# A minibinder for a Paraburkholderia LprI-domain protein

The target is a lysozyme inhibitor LprI N-terminal domain-containing protein from Paraburkholderia, and the sequence used here may cover just one domain.

Target sequence: MQSTSKWGGLALLLLASTATFAKVDESCLKQLGGTSYDVACFEALTKEVAADTKATYEEIRKTIPQGNKNRDLLDAYMKAEDDAERFCRLEKETGTGWLSSPTLGHYNMWDSAYAECVYDQRKLQNKRLHEILNEHNAQ

The binder is a helical miniprotein of 66 residues.

Starting binder: MSERYMRIVLRLFRRFLGAARGGRADLEEVRSFRESMRPFLRRSPEGRRLEPEFDRAFDRAERRVQ

A model of the two together, with the target as the first chain:
């Protein structure tokens, strides 16, 4: 066992401070339950995550040489996630039993389920992009 | 009735009842949640058997927020 384990610990501390996904203020999640509140909470979190996702995507794109077809691959992934968000609408409408008429001006339980589904999906997309950028930067 | 969708519904329901007890839901929201849950419960015999228990919980929640 080497005496440099303290330096290994310092290196691990530096790596542990690297973001693995967006630093989003999730404090609104402590008060979930009211349907309108939950929709607003998840929509705000989704917006925060989306801003970080855009910045992270741009950083990754810079690491790919101009003219390299992997810029197209990255862009195709971004589009695939935008298209996949529609699953959250399918999940919501499965829950409603394909009853597409909302109650007049009110959110219901399925609206909060939808907003949460979107946030969870965008959070996973953000995590994946951070992992890509972190792996590149660790080289 | 799918276990997945029942888990989703129960998670939202427990969360909602907590908010109602804590004064974070008004009568309009309780009724909206109740009405959106009712068709889901009525789609299966299992859901229909559970409906009286959920109705009692919603009745309590409505009285509490009035």
């Amino acid at each position: 066992m080497q005496s440099t384990s303290k330096w290994g610990g310092l290196a691990l501390l530096l790596l542990a401070s690297t973001a693995t996904f967006a630093k989003v203020d999730e404090s609104c999640l402590k008060q979930l339950g009211g349907t309108s509140y939950d929709v607003a909470c998840f929509e705000a979190l989704t917006k925060e995550v989306a801003a970080d996702t855009k910045a992270t995507y741009e950083e990754i794109r810079k690491t790919i040489p101009q003219g390299n077809k992997n810029r197209d691959l990255l862009d195709a992934y971004m589009k695939a996630e935008d298209d996949a968000e529609r699953f959250c609408r399918l999940e919501k409408e499965t829950g409603t039993g394909w009853l597409s008429s909302p109650t007049l001006g009110h959110y219901n339980m399925w609206d909060s389920a939808y907003a949460e589904c979107v946030y969870d999906q965008r959070k996973l997309q953000n995590k994946r992009l951070h992992e890509i950028l972190n792996e590149h930067n660790a080289q | 009735m799918s276990e997945r969708y029942m888990r989703i519904v129960l998670r939202l329901f427990r969360r909602f009842l907590g908010a109602a007890r804590g004064g974070r839901a008004d009568l309009e929201e309780v009724r909206s949640f109740r009405e959106s849950m009712r068709p889901f419960l009525r789609r299966s015999p299992e859901g229909r058997r559970l409906e009286p228990e959920f109705d009692r919980a919603f009745d309590r929640a409505e009285r509490r927020v009035q």

The site combines helices and loops. It includes the target's acidic Asp38, Glu91 and Glu116, the nonpolar Met109 and Trp110, and backbone around Gln31 to Gly33 and Thr94 to Gly97. The binder faces it with its first two helices and the loop between them.

All structures and binding effects here are computed, not measured. Each candidate adds substitutions to the baseline, the best design so far, and is compared with it.

## The acidic patches and the rim of the site

The first candidate, R15N/E28H, ranks lower than the starting design. The binder's Arg15 forms salt bridges with the target's Asp38 and Glu116. The shorter, neutral Asn15 still lies against the target's Leu32 and Gly33 but loses those charge pairs. Since His28 preserves Glu28's hydrogen bond to the target's His106, the missing charge at 15 is the likelier cause.

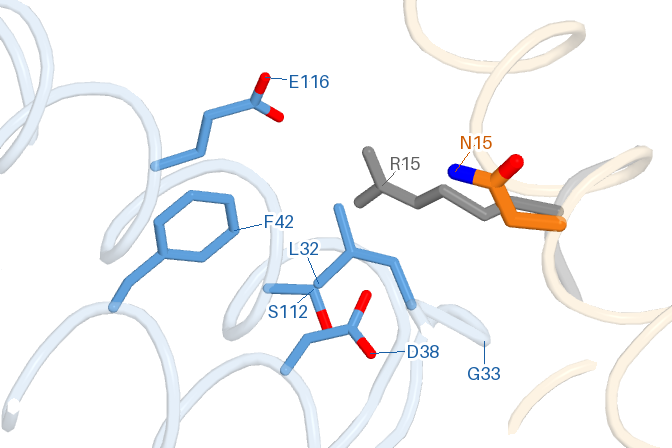
R15N near the target's Asp38 and Glu116, with the old side chain in gray, the new one in orange and target residues in blue. In every panel, a dashed line is a polar contact in that particular model; a bond that most other predictions lack is treated as absent in the text.

With Y5W/R43H, computed binding goes down sharply. In the baseline, Tyr5 rests on the target's Glu91 and Thr94, and Arg43 hydrogen-bonds to the backbone of its Gly95. Tryptophan is bulkier than tyrosine and histidine lacks arginine's reach, but the candidate has no reliable placement to show which matters.

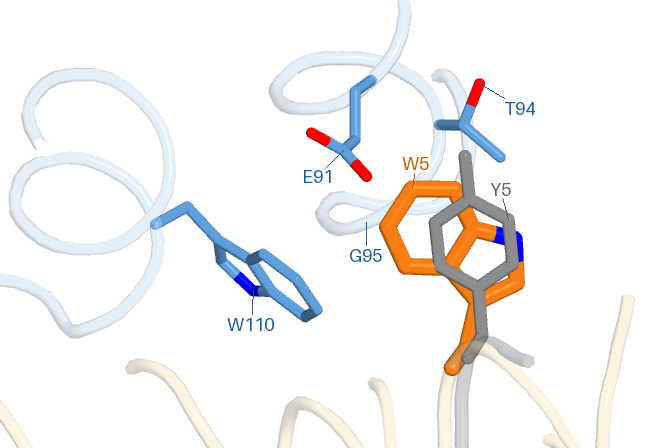
Y5W beside the target's Glu91, Thr94, Gly95 and Trp110.

S32N/M37L is expected to help, and it becomes the baseline. Ser32's hydrogen bond to the backbone of the target's Tyr107 gives way to a contact between Asn32 and the target's Leu104. Leu37 sits against the target's Met109, as Met37 did. Leucine may offer similar nonpolar contact with less flexibility to lose on binding, though neither substitution is tested alone.

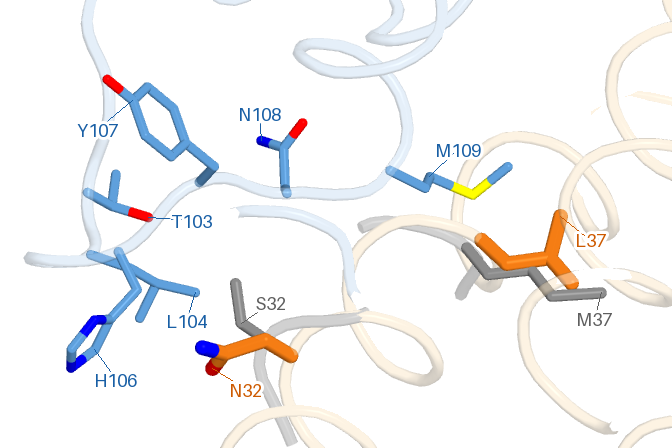
S32N/M37L with the target's Leu104, Tyr107 and Met109.

Y5L/R15I is computed to be strongly unfavorable, and no dependable complex emerges. Leucine removes the ring that meets the target's Glu91 and Thr94, while isoleucine cannot replace Arg15's salt bridge to its Glu116. A nonpolar side chain plausibly suits that acidic neighborhood poorly.

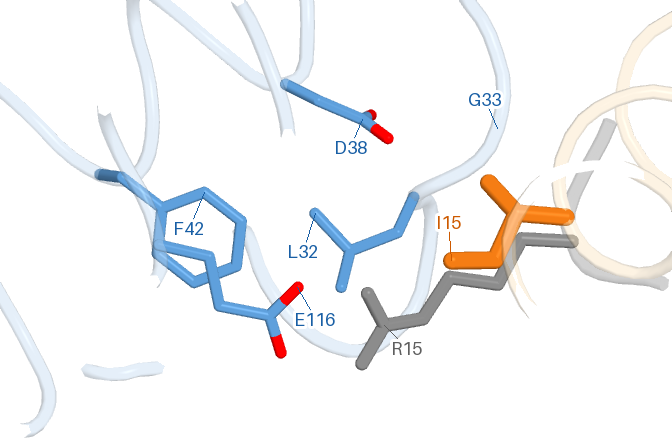
R15I laid onto the earlier design's pose, near the target's Leu32, Asp38 and Glu116.

## Backbone contacts and the nonpolar center

S36N/R43T underperforms in silico. The binder's Ser36 hydrogen-bonds with the target at Met109 and Trp110, whereas the larger Asn36 touches its Asn108 and Met109 without those bonds. Arg43, which in this baseline bonds to the backbone of the target's Thr94 and Gly95, becomes a threonine with no lasting contact. Either loss could account for the result.

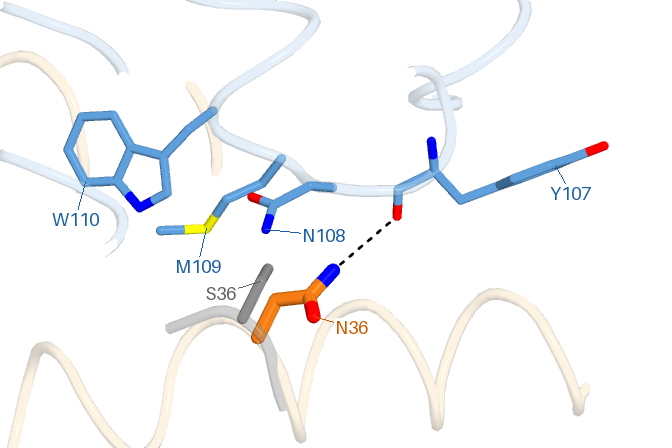
S36N next to the target's Asn108, Met109 and Trp110.

For R11Y/R43N, computed binding falls steeply. The candidate gives up both Arg11's salt bridge to the target's Glu116 and the long side chain that reaches its Thr94 and Gly95. Tyrosine and asparagine can form hydrogen bonds, but neither is charged. Their actual contacts are unknown because the modelled complex is too uncertain.

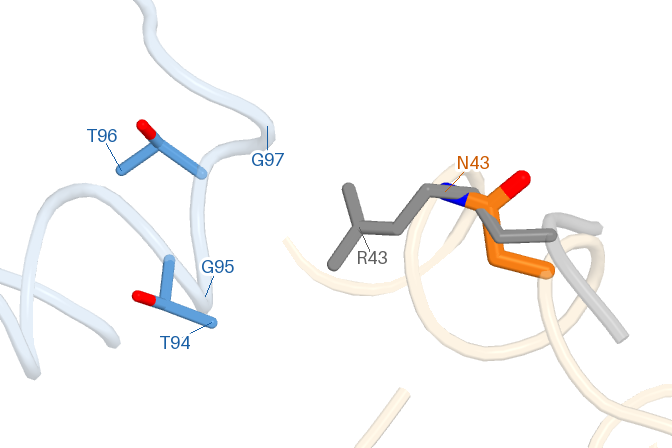
R43N laid onto the earlier design's pose, facing the target's Thr94 to Gly97.

L37M/R43Q ranks lower than the baseline. The restored Met37 meets the target's Met109 just as leucine does. Gln43 only grazes the target's Gly95 to Gly97 and loses the backbone hydrogen bonds, suggesting that arginine's reach and hydrogen-bond donors matter here. Undoing M37L may also contribute.

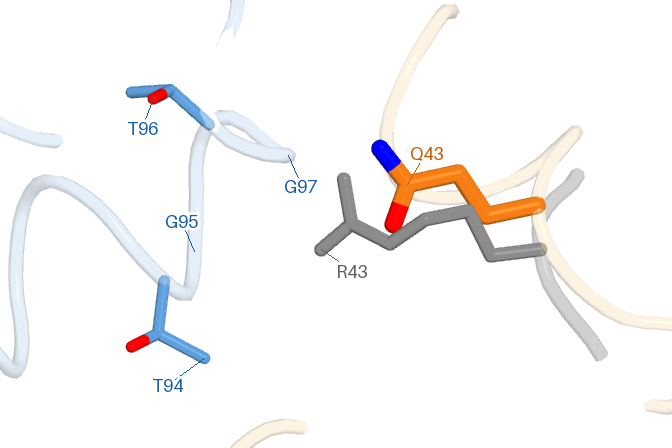
R43Q alongside the target's Thr94, Gly95, Thr96 and Gly97.

The conservative-looking F33L/F40Y is expected to hurt considerably. In the baseline, Phe33 lies against the target's Met109 and Phe40 against its Trp110. Leucine shrinks the first nonpolar surface, and tyrosine adds a hydroxyl to the second that may lack room or a partner. Without a trustworthy pose, both explanations remain guesses.

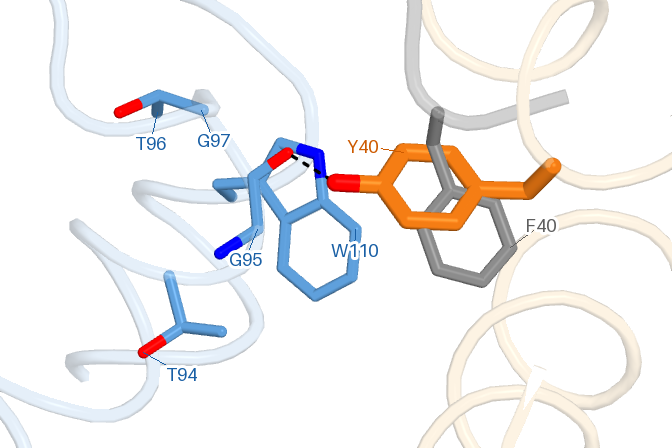
F40Y near the target's Gly95 and Trp110.

## The first helix and its neighbors

L12P/A19T ranks far lower and cannot be placed reliably on the target. The baseline's Leu12 touches the target's Met109 and Ala113, and Ala19 sits against its Gly33. Proline lacks the backbone NH that a helix relies on, so it probably distorts the first helix. Threonine may also crowd the spot alanine occupies.

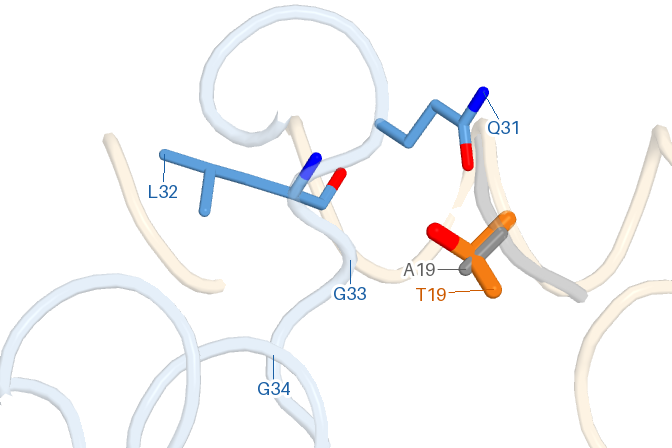
A19T beside the target's Gln31 to Gly34.

R4H/I8L outperforms the baseline in silico and takes its place. His4 makes a hydrogen bond to the target's Glu91 where Arg4 made a salt bridge, and Leu8 leans on that glutamate as Ile8 did. Nearby, the binder's Tyr5 gains a hydrogen bond to the Glu91 backbone and a contact with the target's Trp110, although its Val9 and Ser36 lose some packing. Leucine favors helices more than isoleucine does, and the pair may seat this end of the helix better, but their separate effects are unknown.

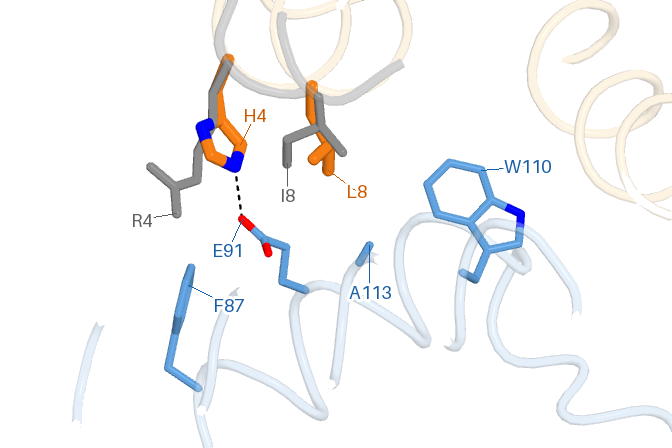
R4H/I8L with the target's Phe87, Glu91, Trp110 and Ala113.

Y5L/L37V is computed to be unfavorable. Of Tyr5's contacts with the target's Glu91, Thr94 and Trp110, Leu5 retains only Thr94, and the backbone hydrogen bond disappears. Val37 still reaches the target's Met109. That points toward the loss of tyrosine's ring and hydroxyl, though the binder's Leu8 and Glu28 also lose contacts.

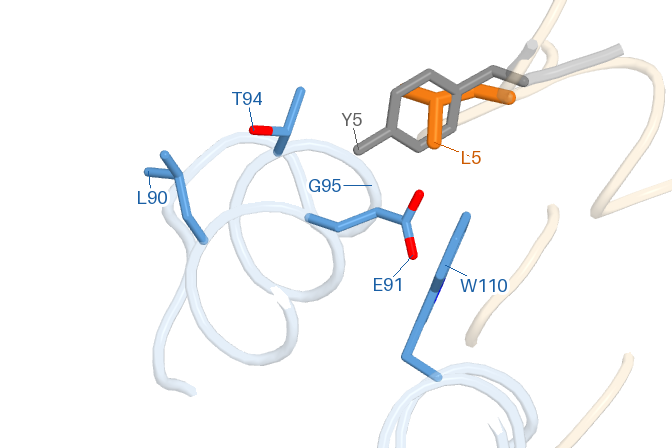
Y5L among the target's Glu91, Thr94 and Trp110.

## Around Met109, Trp110 and the flanking loops

R11H/L37R sends computed binding far down. His11 keeps a hydrogen bond to the target's Glu116 in place of Arg11's salt bridge. Arg37 gives up leucine's contact with the target's Met109 and merely brushes its Trp110, while the binder's Ser36 and Arg43 lose hydrogen bonds. A charge at this nonpolar spot may unsettle the second helix, on top of the lost charge pair at 11.

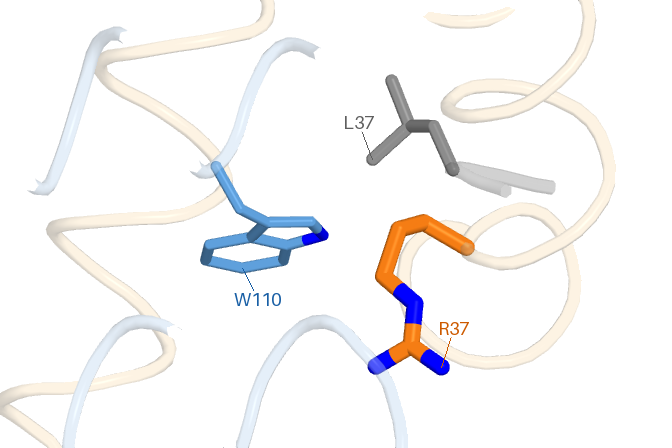
L37R near the target's Trp110, with the old binder laid onto the new pose.

E28P/F40R underperforms badly in silico. Pro28 has no stable contact with the target, so Glu28's hydrogen bond to the target's His106 is gone. Arg40 stays against the target's Trp110 but loses Phe40's contact with its Gly95. A flexible, charged chain is probably a poor stand-in for the flat ring, and proline may disturb the helix too.

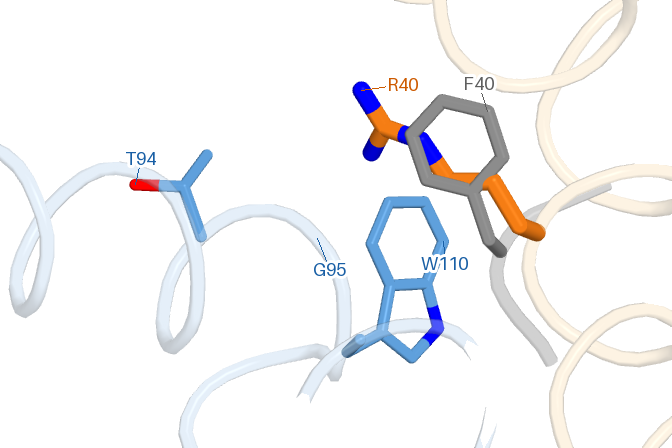
F40R with the target's Thr94, Gly95 and Trp110.

N32Y/F33V is expected to hurt a great deal. Asn32 only skims the target's His106 to Asn108 in this baseline, while Tyr32 reaches its Leu104. Val33 keeps a contact with the target's Met109, though it offers less surface than phenylalanine. The binder's Glu28 and Ser36 lose their contacts with the target's His106 and Asn108, respectively, which suggests that the second helix sits less well.

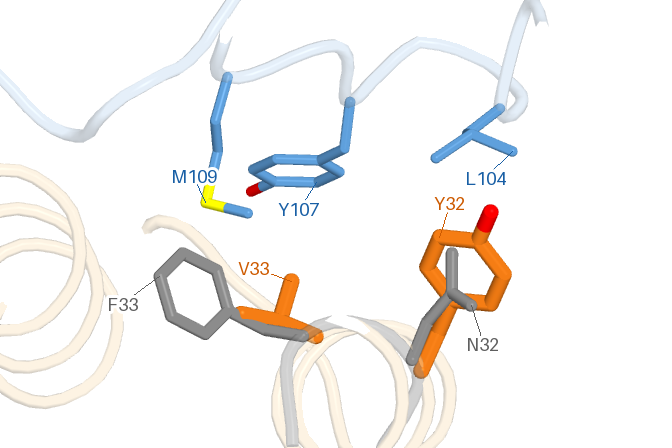
N32Y/F33V near the target's Leu104, Tyr107 and Met109, with the old binder laid onto the new pose.

R24N/F40L ranks much lower, with no credible bound arrangement. From the binder's loop, Arg24 hydrogen-bonds to the backbone of the target's Gln31 and Leu32, a span asparagine may be too short to cover. Leucine at 40 removes the aromatic ring that lies against the target's Gly95 and Trp110.

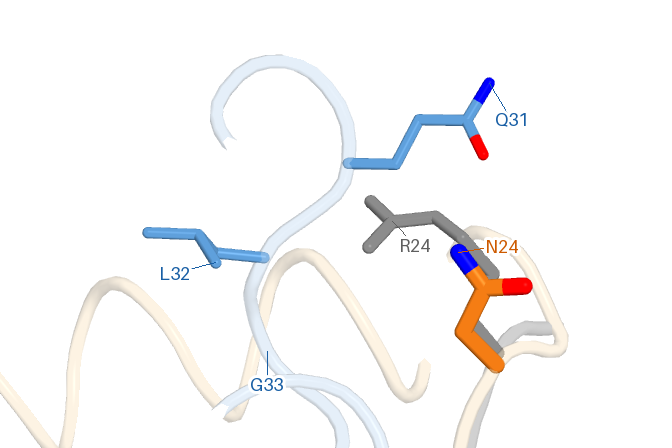
R24N opposite the target's Gln31, Leu32 and Gly33.

L12V/F16W is computed to be highly unfavorable. Val12 retains Leu12's contact with the target's Met109 and adds its Ala113, while Trp16, like Phe16, makes only glancing contact near the target's Gly33. The contacts do not explain so large a drop. Valine's weaker helix preference or tryptophan's bulk might affect the binder's own fold.

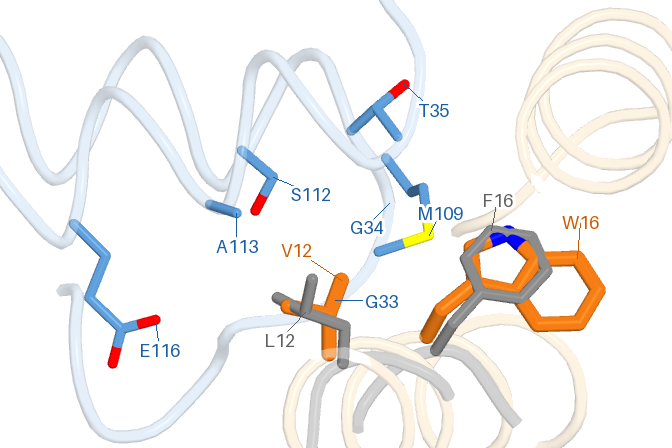
L12V/F16W with the target's Gly33, Thr35, Met109 and Ala113.

With L8Y/F33K, computed binding goes down heavily and the complex becomes too uncertain to interpret. Tyrosine may be too large where Leu8 meets the target's Glu91. Lysine puts a charge where Phe33 covers the target's Met109, a likely mismatch.

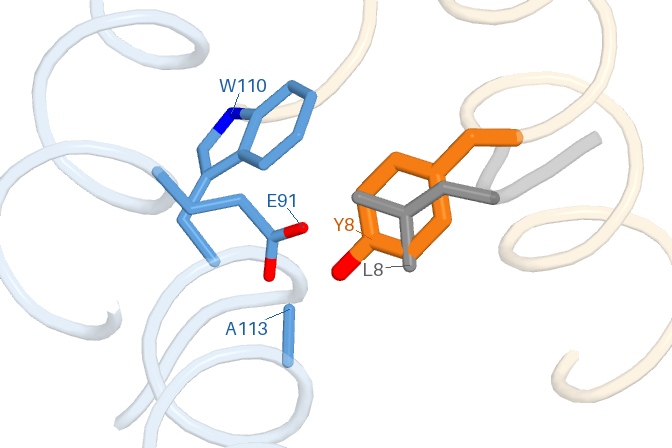
L8Y laid onto the earlier design's pose, near the target's Glu91, Trp110 and Ala113.

## The whole interface

The best design carries R4H/I8L/S32N/M37L. It ranks far higher than the start, and its interface is predicted with confidence.

Final binder: MSEHYMRLVLRLFRRFLGAARGGRADLEEVRNFRESLRPFLRRSPEGRRLEPEFDRAFDRAERRVQ

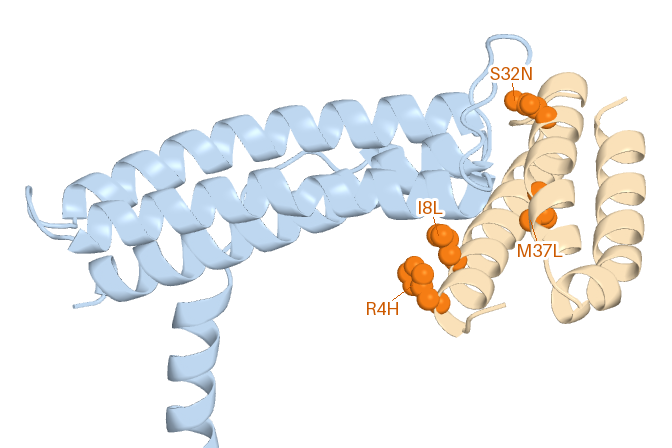
The final complex, with the target in pale blue, the binder in pale orange and side chains that differ from the start as orange spheres.

Because substitutions come in pairs, each preference is an inference. At the center, the predictions favor nonpolar cover for the target's Met109 and Trp110: leucine at binder positions 12 and 37, and phenylalanine at 33 and 40. A small serine at 36 sits alongside, with a backbone hydrogen bond to Trp110.

Around the target's Glu91, they favor the binder's His4 and Leu8 together, with Tyr5 supplying a ring and a backbone hydrogen bond. Its Glu116 is best matched by arginines at binder positions 11 and 15. At the edges, the binder's Arg24 and Arg43 reach target backbone at Gln31/Leu32 and Thr94/Gly95, Glu28 pairs with the target's His106, and a small Ala19 fits against its Gly33. The binder's Asn32 arrives with Leu37 but ends up only lightly engaged.

The predictions argue against replacing the arginines at 11, 15, 24 and 43 with shorter or neutral side chains, putting charges at 33, 37 or 40, and introducing proline into the helices. Even modest changes to the aromatic residues at 5, 33 and 40 appear only in candidates that rank lower.